Client: The target is a metazoan U2A'/phosphoprotein 32 family A C-terminal domain-containing protein.

Target sequence: MARITEELIRRRSEHNNLEITTLEEISLHQQDIEKIEHLDKWCRNLKILYLQSNLIPKIENVGRLKYLEYLNLALNNITKVENLSGCESLQKLDFTVNFIGDLLSVESLKVNEHLKEM

Starting nanobody, numbered sequentially along the chain: QVQLQESGGGLVQAGGSLRLSCAASGRTDSIYVMGWFRQAPGKEREFVAAILWDGGDTKYVDSVKGRFTISRDNSKNTVYLEMNSLKPEDTAVYYCGAVTSKGTVLGFVEGFKYWGQGTQVTVSS

Predicted structure:
Amino acid sequence: MARITEELIRRRSEHNNLEITTLEEISLHQQDIEKIEHLDKWCRNLKILYLQSNLIPKIENVGRLKYLEYLNLALNNITKVENLSGCESLQKLDFTVNFIGDLLSVESLKVNEHLKEM
Amino acid sequence: QVQLQESGGGLVQAGGSLRLSCAASGRTDSIYVMGWFRQAPGKEREFVAAILWDGGDTKYVDSVKGRFTISRDNSKNTVYLEMNSLKPEDTAVYYCGAVTSKGTVLGFVEGFKYWGQGTQVTVSS
Repeated sequence: MARITEELIRRRSEHNNLEITTLEEISLHQQDIEKIEHLDKWCRNLKILYLQSNLIPKIENVGRLKYLEYLNLALNNITKVENLSGCESLQKLDFTVNFIGDLLSVESLKVNEHLKEM
Repeated sequence: QVQLQESGGGLVQAGGSLRLSCAASGRTDSIYVMGWFRQAPGKEREFVAAILWDGGDTKYVDSVKGRFTISRDNSKNTVYLEMNSLKPEDTAVYYCGAVTSKGTVLGFVEGFKYWGQGTQVTVSS
């Protein structure tokens, strides 16, 4: 099981010489990540975030990613759709094959006015 | 419409190996995820493994990690489950399932709309 670190971000984005705050896209798929963290502080300009095929149980710590347009959370362990209201630019969200047991939690996406695909 | 056909089940001794196959036919261009589930007598069907059709990313239930491997062969529209180090508690009917739509919001089992008939795996102690 793994956690998100600055080193992982730099390795996965080849962003060694630039401030990671300028990063607009990162692929963290299939890294055994157990928790979404740090990205909304360290990488606040993200537009595209690939997190599919990890071990993530909860959508959290994404609320300051106001430029995020695409979030892929397929094949994780998420049980509730929540905490996405701060992703004001979100256009595409993928949570295929998770453990969503609370159907009403999908209604939280009503505030994501730009959402075109789920 | 997608049709799924499992094969490869059987009787094996504890510690042994089996390879399950699941061939997809019909509208296979619509497949997004394929996976394996299992159901022991008197229990609910439980998730075993899944694979994203277009990238090959995989997911496993904890009890099979390191022992089972899901893989695919795009040229045959077939997904496999290689099962090693089998234990008696792996005894179940194994079902292949497919997801053809993104963003499935219902429970894990309900999101898979297409299923095969199942293949029996029996692991003797």

Consultant: Every structure and binding outcome here is a computed prediction, with no laboratory measurement behind it.

Client: The first round combines Gly103→Ser, Val109→Leu and Glu110→Gly in CDR3. Gly103 grazes target Met118, and the other two make no steady contact. Are these tolerated without loss of predicted affinity?

Consultant: Yes, predicted affinity even improves, so all three carry forward. Gly110 forms a backbone-to-backbone hydrogen bond with target Val97. Ser103 brushes target Thr96 and Met118, while Leu109 brushes target Phe99, which also gains packing from the binder's framework Phe37. Glycine may let the loop approach closely, but no single substitution can take the credit.

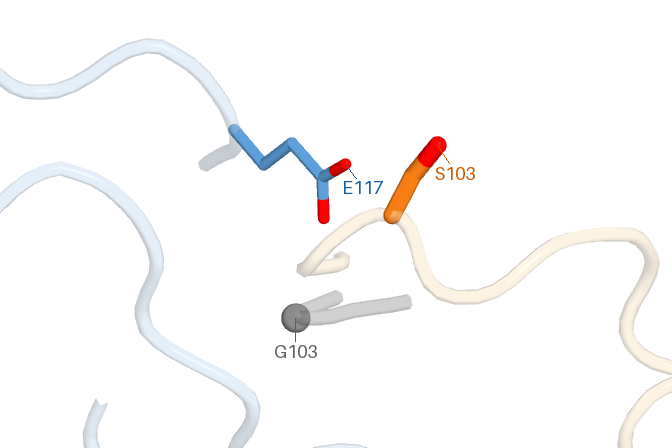
Gly103→Ser near target Glu117, with the old binder laid onto the new pose; in close-ups the old side chain is gray, the new one orange and target residues blue. The close-ups each come from a single predicted structure, whose polar contacts are dashed; the text counts only contacts that most of the models share.

Client: Next are Val99→Ile, Thr100→Leu and Gly110→Ser in CDR3. Val99 rests on target Thr96, Thr100 has no steady partner, and Gly110 has that backbone bond. True or false: these strengthen modelled binding.

Consultant: False; modelled binding gets weaker, and they are dropped. The pose shifts, Ser110 loses the bond to target Val97, and Ile99 only skims target Thr96 and Val97. Added bulk may push the loop away, though the three effects can't be separated.

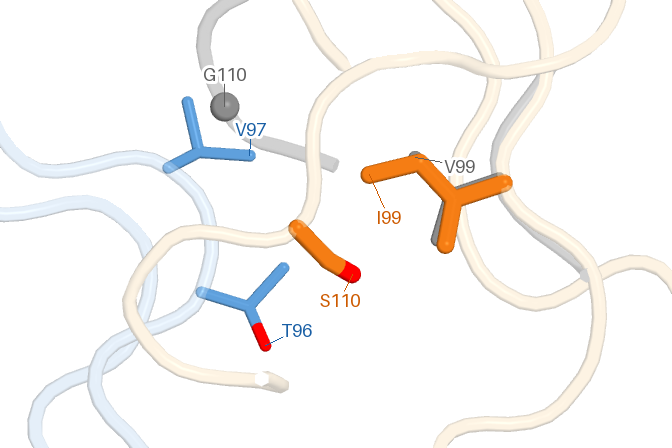
Gly110→Ser and Val99→Ile by target Thr96 and Val97, with the old binder laid onto the new pose.

Client: Leu106 in CDR3 lightly touches target Phe95. Say what Leu106→Phe does to the predicted interaction.

Consultant: Nothing notable; the predicted interaction holds, and leucine stays. The ring touches target Phe95 just as lightly, so the extra hydrophobic surface apparently goes unused.

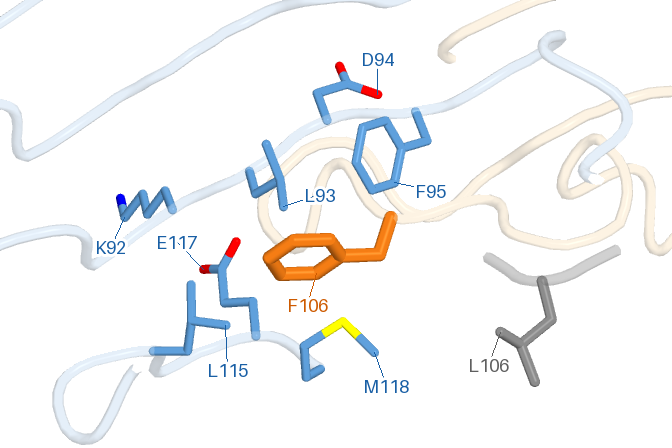
Leu106→Phe near target Leu93, Phe95 and Met118, with the old binder laid onto the new pose.

Client: Phe112 in CDR3 lies against target Val97. Any expected binding benefit from Phe112→Ile?

Consultant: None. It's a large predicted liability, so phenylalanine stays. Ile112 makes no steady contact, and binder Phe37 loses target Phe99. The shorter, branched side chain probably can't reach where the ring does.

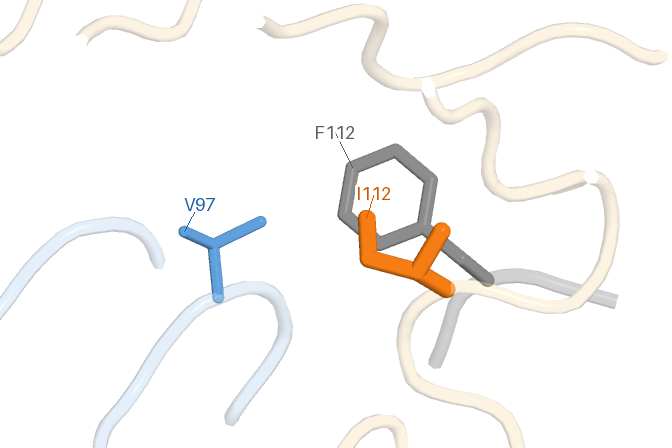
Phe112→Ile beside target Val97.

Client: Leu52 in CDR2 sits against target Leu75. Is the Leu52→Ile variant predicted to bind more tightly than the best design so far?

Consultant: No; predicted binding is weaker, and leucine is kept. Ile52 still meets target Leu75, and binder Ser103 gains a backbone hydrogen bond to target Thr96, but binder Phe37 loses target Phe99. Branching nearer the backbone may alter the fit, though the local contacts don't explain the loss.

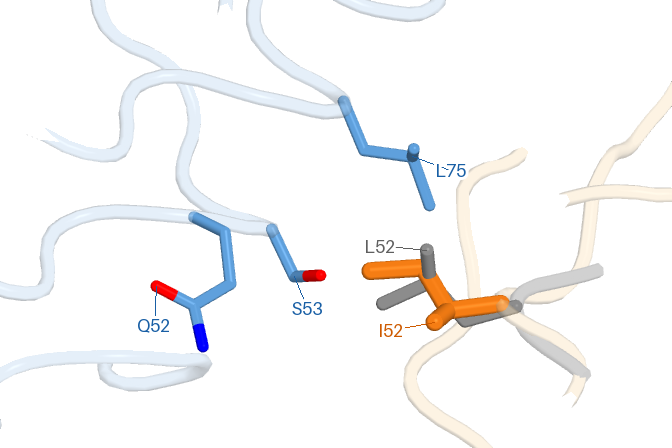
Leu52→Ile near target Gln52, Ser53 and Leu75.

Client: Lys102 in CDR3 just grazes target Asp94. How should Lys102→Pro rank against the best design so far?

Consultant: Above it in predicted binding, so proline carries forward. Pro102 nestles against target Asp94 and Met118, and neighbouring Ser103 gains backbone hydrogen bonds with target Phe95 and Thr96. Proline restricts the backbone and likely holds the loop in a shape suited to this pairing. The lysine, despite its charge, had no steady salt bridge to give up.

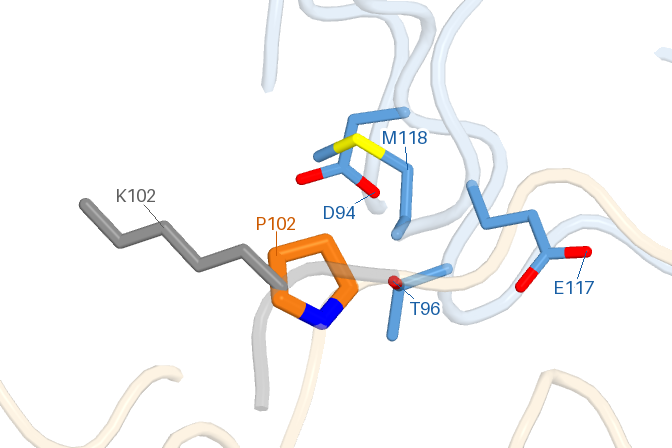
Lys102→Pro among target Asp94, Thr96, Glu117 and Met118.

Client: Now Tyr32→Lys in CDR1, with Leu52→Arg and Asp54→Ser in CDR2. Tyr32 hydrogen-bonds to target Asp94 and leans on Thr96, Leu52 meets target Leu75, and Asp54 has no steady contact. Does predicted affinity survive these?

Consultant: No, some predicted affinity is lost, and none is kept. Lys32 forms a salt bridge with target Asp94 and a hydrogen bond to Thr96, Arg52 still meets target Leu75, and Ser54 stays free. However, binder Phe37 and Ala50 come off target Phe99 and Val97. The polar gains may not repay that lost packing, but blame can't be pinned on one substitution.

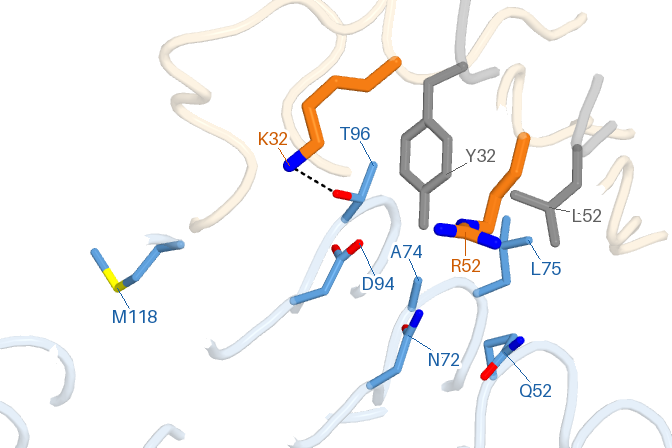
Tyr32→Lys and Leu52→Arg near target Leu75, Asp94 and Thr96.

Client: Phe108 in CDR3 brushes target Phe99 and Ile100. True or false: Phe108→Tyr strengthens computed binding.

Consultant: False; computed binding is essentially unchanged, so phenylalanine remains. Tyrosine makes the same faint contacts, and its hydroxyl seems to find no partner.

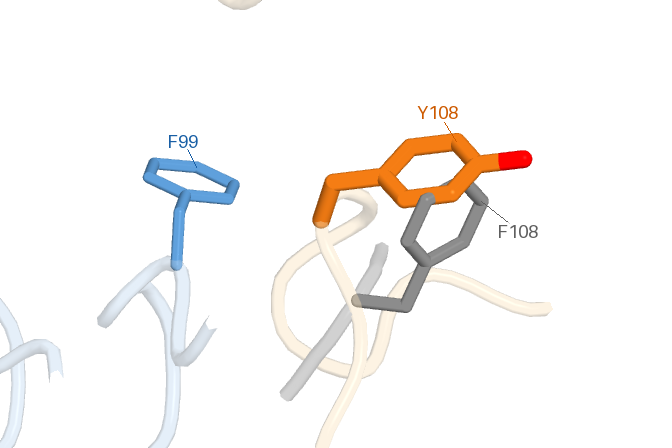
Phe108→Tyr beside target Phe99.

Client: What does Tyr32→Leu alone do to the predicted interaction, given the tyrosine's hydrogen bond to target Asp94 and packing on Thr96?

Consultant: It loosens the predicted interaction greatly, so tyrosine stays. No reliable pose emerges, which leaves the new contacts unknown. Leucine has neither the hydroxyl nor the flat ring, and losing them plausibly removes an anchor.

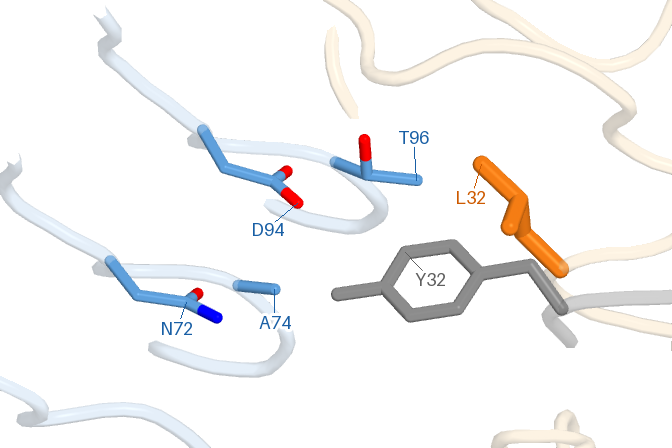
Tyr32→Leu near target Asn72, Asp94 and Thr96.

Client: Take Ser101→Tyr, Gly107→Asp and Phe112→Trp in CDR3. Ser101 skims target Thr96, Gly107 skims target Asn98, Phe99 and Ile100, and Phe112 rests on target Val97. Any predicted benefit?

Consultant: None. They are a heavy predicted liability and are discarded. Trp112 keeps target Val97, but Tyr101 and Asp107 hold no steady contact. The pose moves, pulling binder Phe37 and Phe47 off target Phe99, and binder Ala50 off Val97. Enlarging two small residues may distort the loop, though this combination can't establish that.

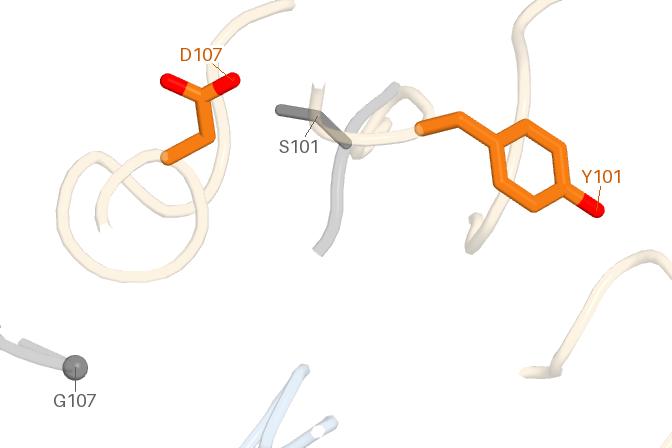
Gly107→Asp and Ser101→Tyr, with the old binder laid onto the new pose and no target residue close enough to draw.

Client: Phe112→Ile comes up again, now with Pro102 in place and Phe112 still against target Val97. Is this variant expected to bind more tightly than the best design so far?

Consultant: No; expected binding is far weaker, and it is dropped again. Ile112 has no steady contact, while binder Phe37 and Ala50 lose target Phe99 and Val97. The ring seems to support the surrounding hydrophobic cluster in both backgrounds.

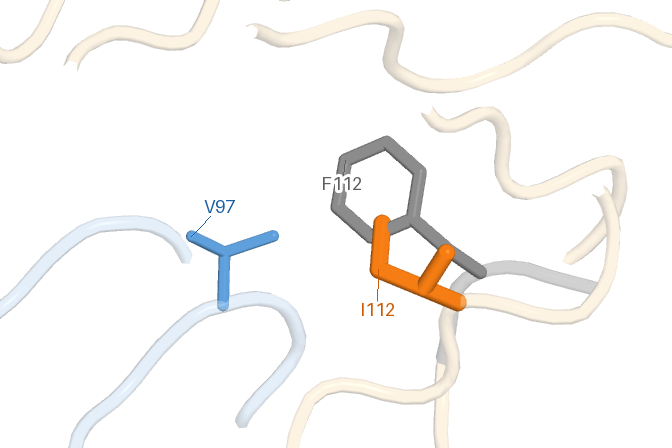
Phe112→Ile next to target Val97.

Client: Leu106 in CDR3 now has no steady target contact. Where should Leu106→Ala rank against the best design so far?

Consultant: Above it in modelled binding, and alanine carries forward. Ala106 tucks against target Phe95, although binder Lys59 loses its packing on target Val97. A methyl group may settle in where leucine and phenylalanine manage a glancing touch at most.

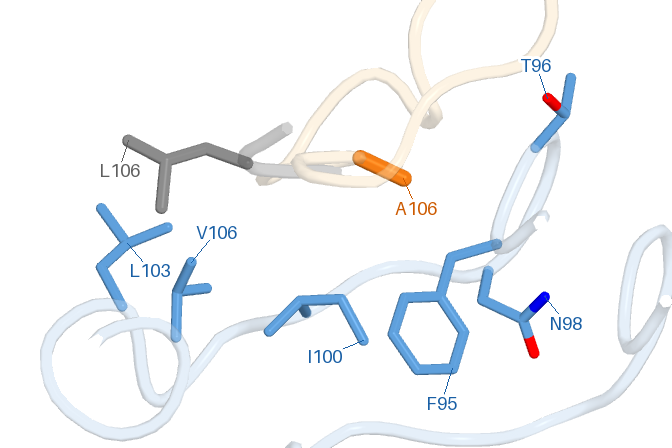
Leu106→Ala near target Phe95, Ile100, Leu103 and Val106.

Client: Asp57 in CDR2 hydrogen-bonds to target His29 and Ser53 and lies against Gln30 and Ser53. Is Asp57→Gly tolerated without loss of predicted affinity?

Consultant: Yes, with predicted affinity about unchanged, so aspartate stays. Gly57 only brushes target Gln30, Ser53 and Leu75. Binder Lys59 and Gly107 also lose hydrogen bonds, while binder Tyr32 gains one to target Asn72 and binder Leu52 meets target Gln52. Those gains may compensate, or the aspartate's bonds may be worth little more than bonds to water.

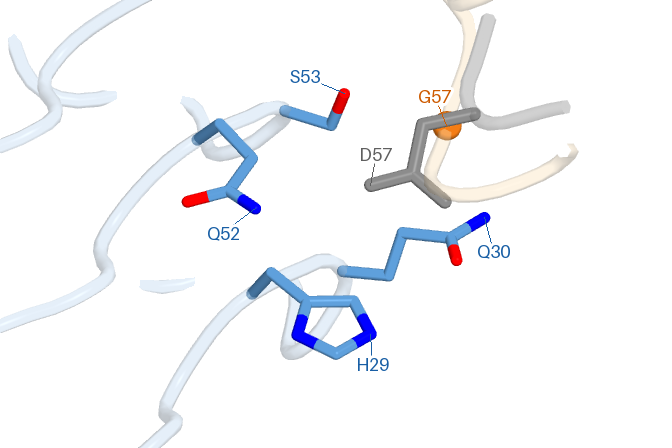
Asp57→Gly near target His29, Gln30, Gln52 and Ser53.

Client: Gly107 in CDR3 shares a backbone hydrogen bond with target Ile100. True or false: Gly107→Trp strengthens predicted binding.

Consultant: False; predicted binding gets much weaker, and glycine is kept. Trp107 reaches target Leu93, Val106, Leu109 and Met118, but the backbone bond goes and the pose shifts. Binder Phe37 loses target Phe99, and binder Ala50 and Lys59 lose target Val97. The tight approach here probably leaves little room for a side chain.

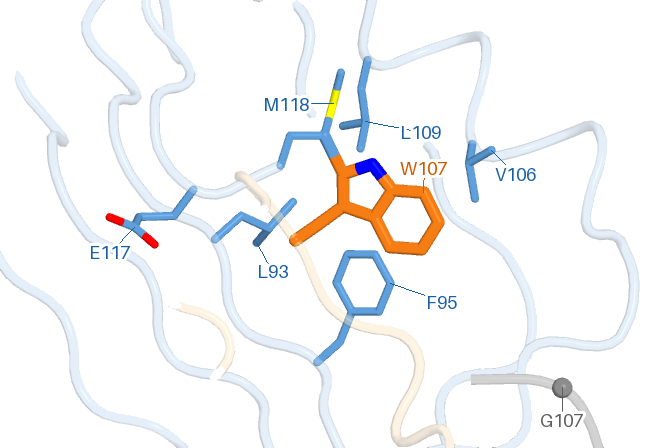
Gly107→Trp among target Leu93, Val106, Leu109 and Met118, with the old binder laid onto the new pose.

Client: Ser101 in CDR3 lightly touches target Thr96. Say what Ser101→Arg does to the modelled interaction.

Consultant: It loosens the modelled interaction sharply, so serine stays. Arg101 finds no steady partner, the pose moves, and binder Pro102 and Phe37 lose target Asp94 and Phe99, respectively. Together with the earlier tyrosine variant, this suggests the loop needs a small residue here.

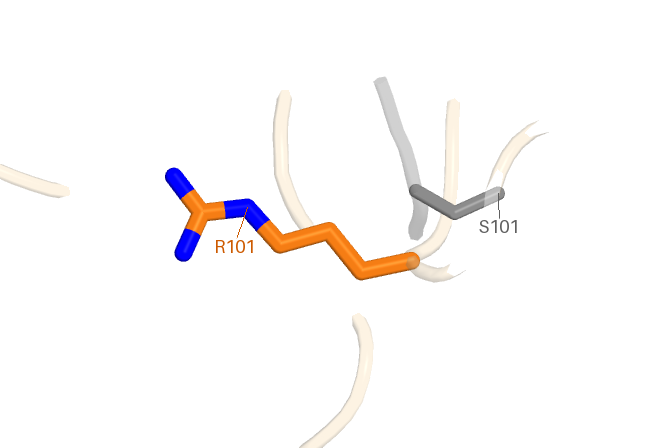
Ser101→Arg, with no target residue close enough to draw.

Client: Which design is best overall?

Consultant: The one carrying Gly103→Ser, Val109→Leu, Glu110→Gly, Lys102→Pro and Leu106→Ala. Its predicted binding is far better than the starting design's, though confidence in the modelled interface is only moderate.

Final sequence: QVQLQESGGGLVQAGGSLRLSCAASGRTDSIYVMGWFRQAPGKEREFVAAILWDGGDTKYVDSVKGRFTISRDNSKNTVYLEMNSLKPEDTAVYYCGAVTSPSTVAGFLGGFKYWGQGTQVTVSS

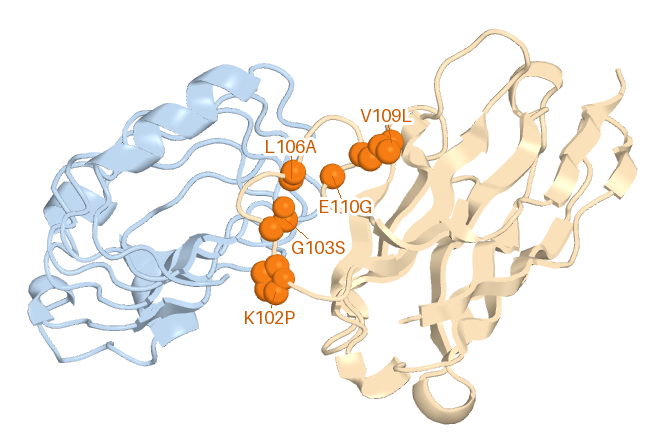
The whole final complex, with the target pale blue, the binder pale orange and side chains that differ from the start as orange spheres.

Client: What does this target want from a binder?

Consultant: The predictions favor a CDR3 that lies close along the target from Leu93 to Gly101. Backbone hydrogen bonds join binder Ser103 to target Phe95 and Thr96, binder Gly107 to target Ile100, and binder Gly110 to target Val97. That fit appears to suit proline at binder position 102, small residues at 101 and 106, and glycine at 107 and 110.

They also favor hydrophobic cover for target Val97 and Phe99, supplied by binder Phe37, Phe47, Ala50 and the aromatic ring at 112. Binder Tyr32 offers a hydroxyl to target Asp94 and packing to Thr96, and binder Leu52 suits target Leu75. Binder Lys59 adds hydrogen bonds to target Asn76, Asn77 and Val97, though it is never varied. Binder positions 57 and 108 look more forgiving.

The predictions argue against bulk at binder 101 or 107, aliphatic replacements for the rings at 32 and 112, isoleucine at 52, and new contacts that come at the cost of packing on target Val97 and Phe99.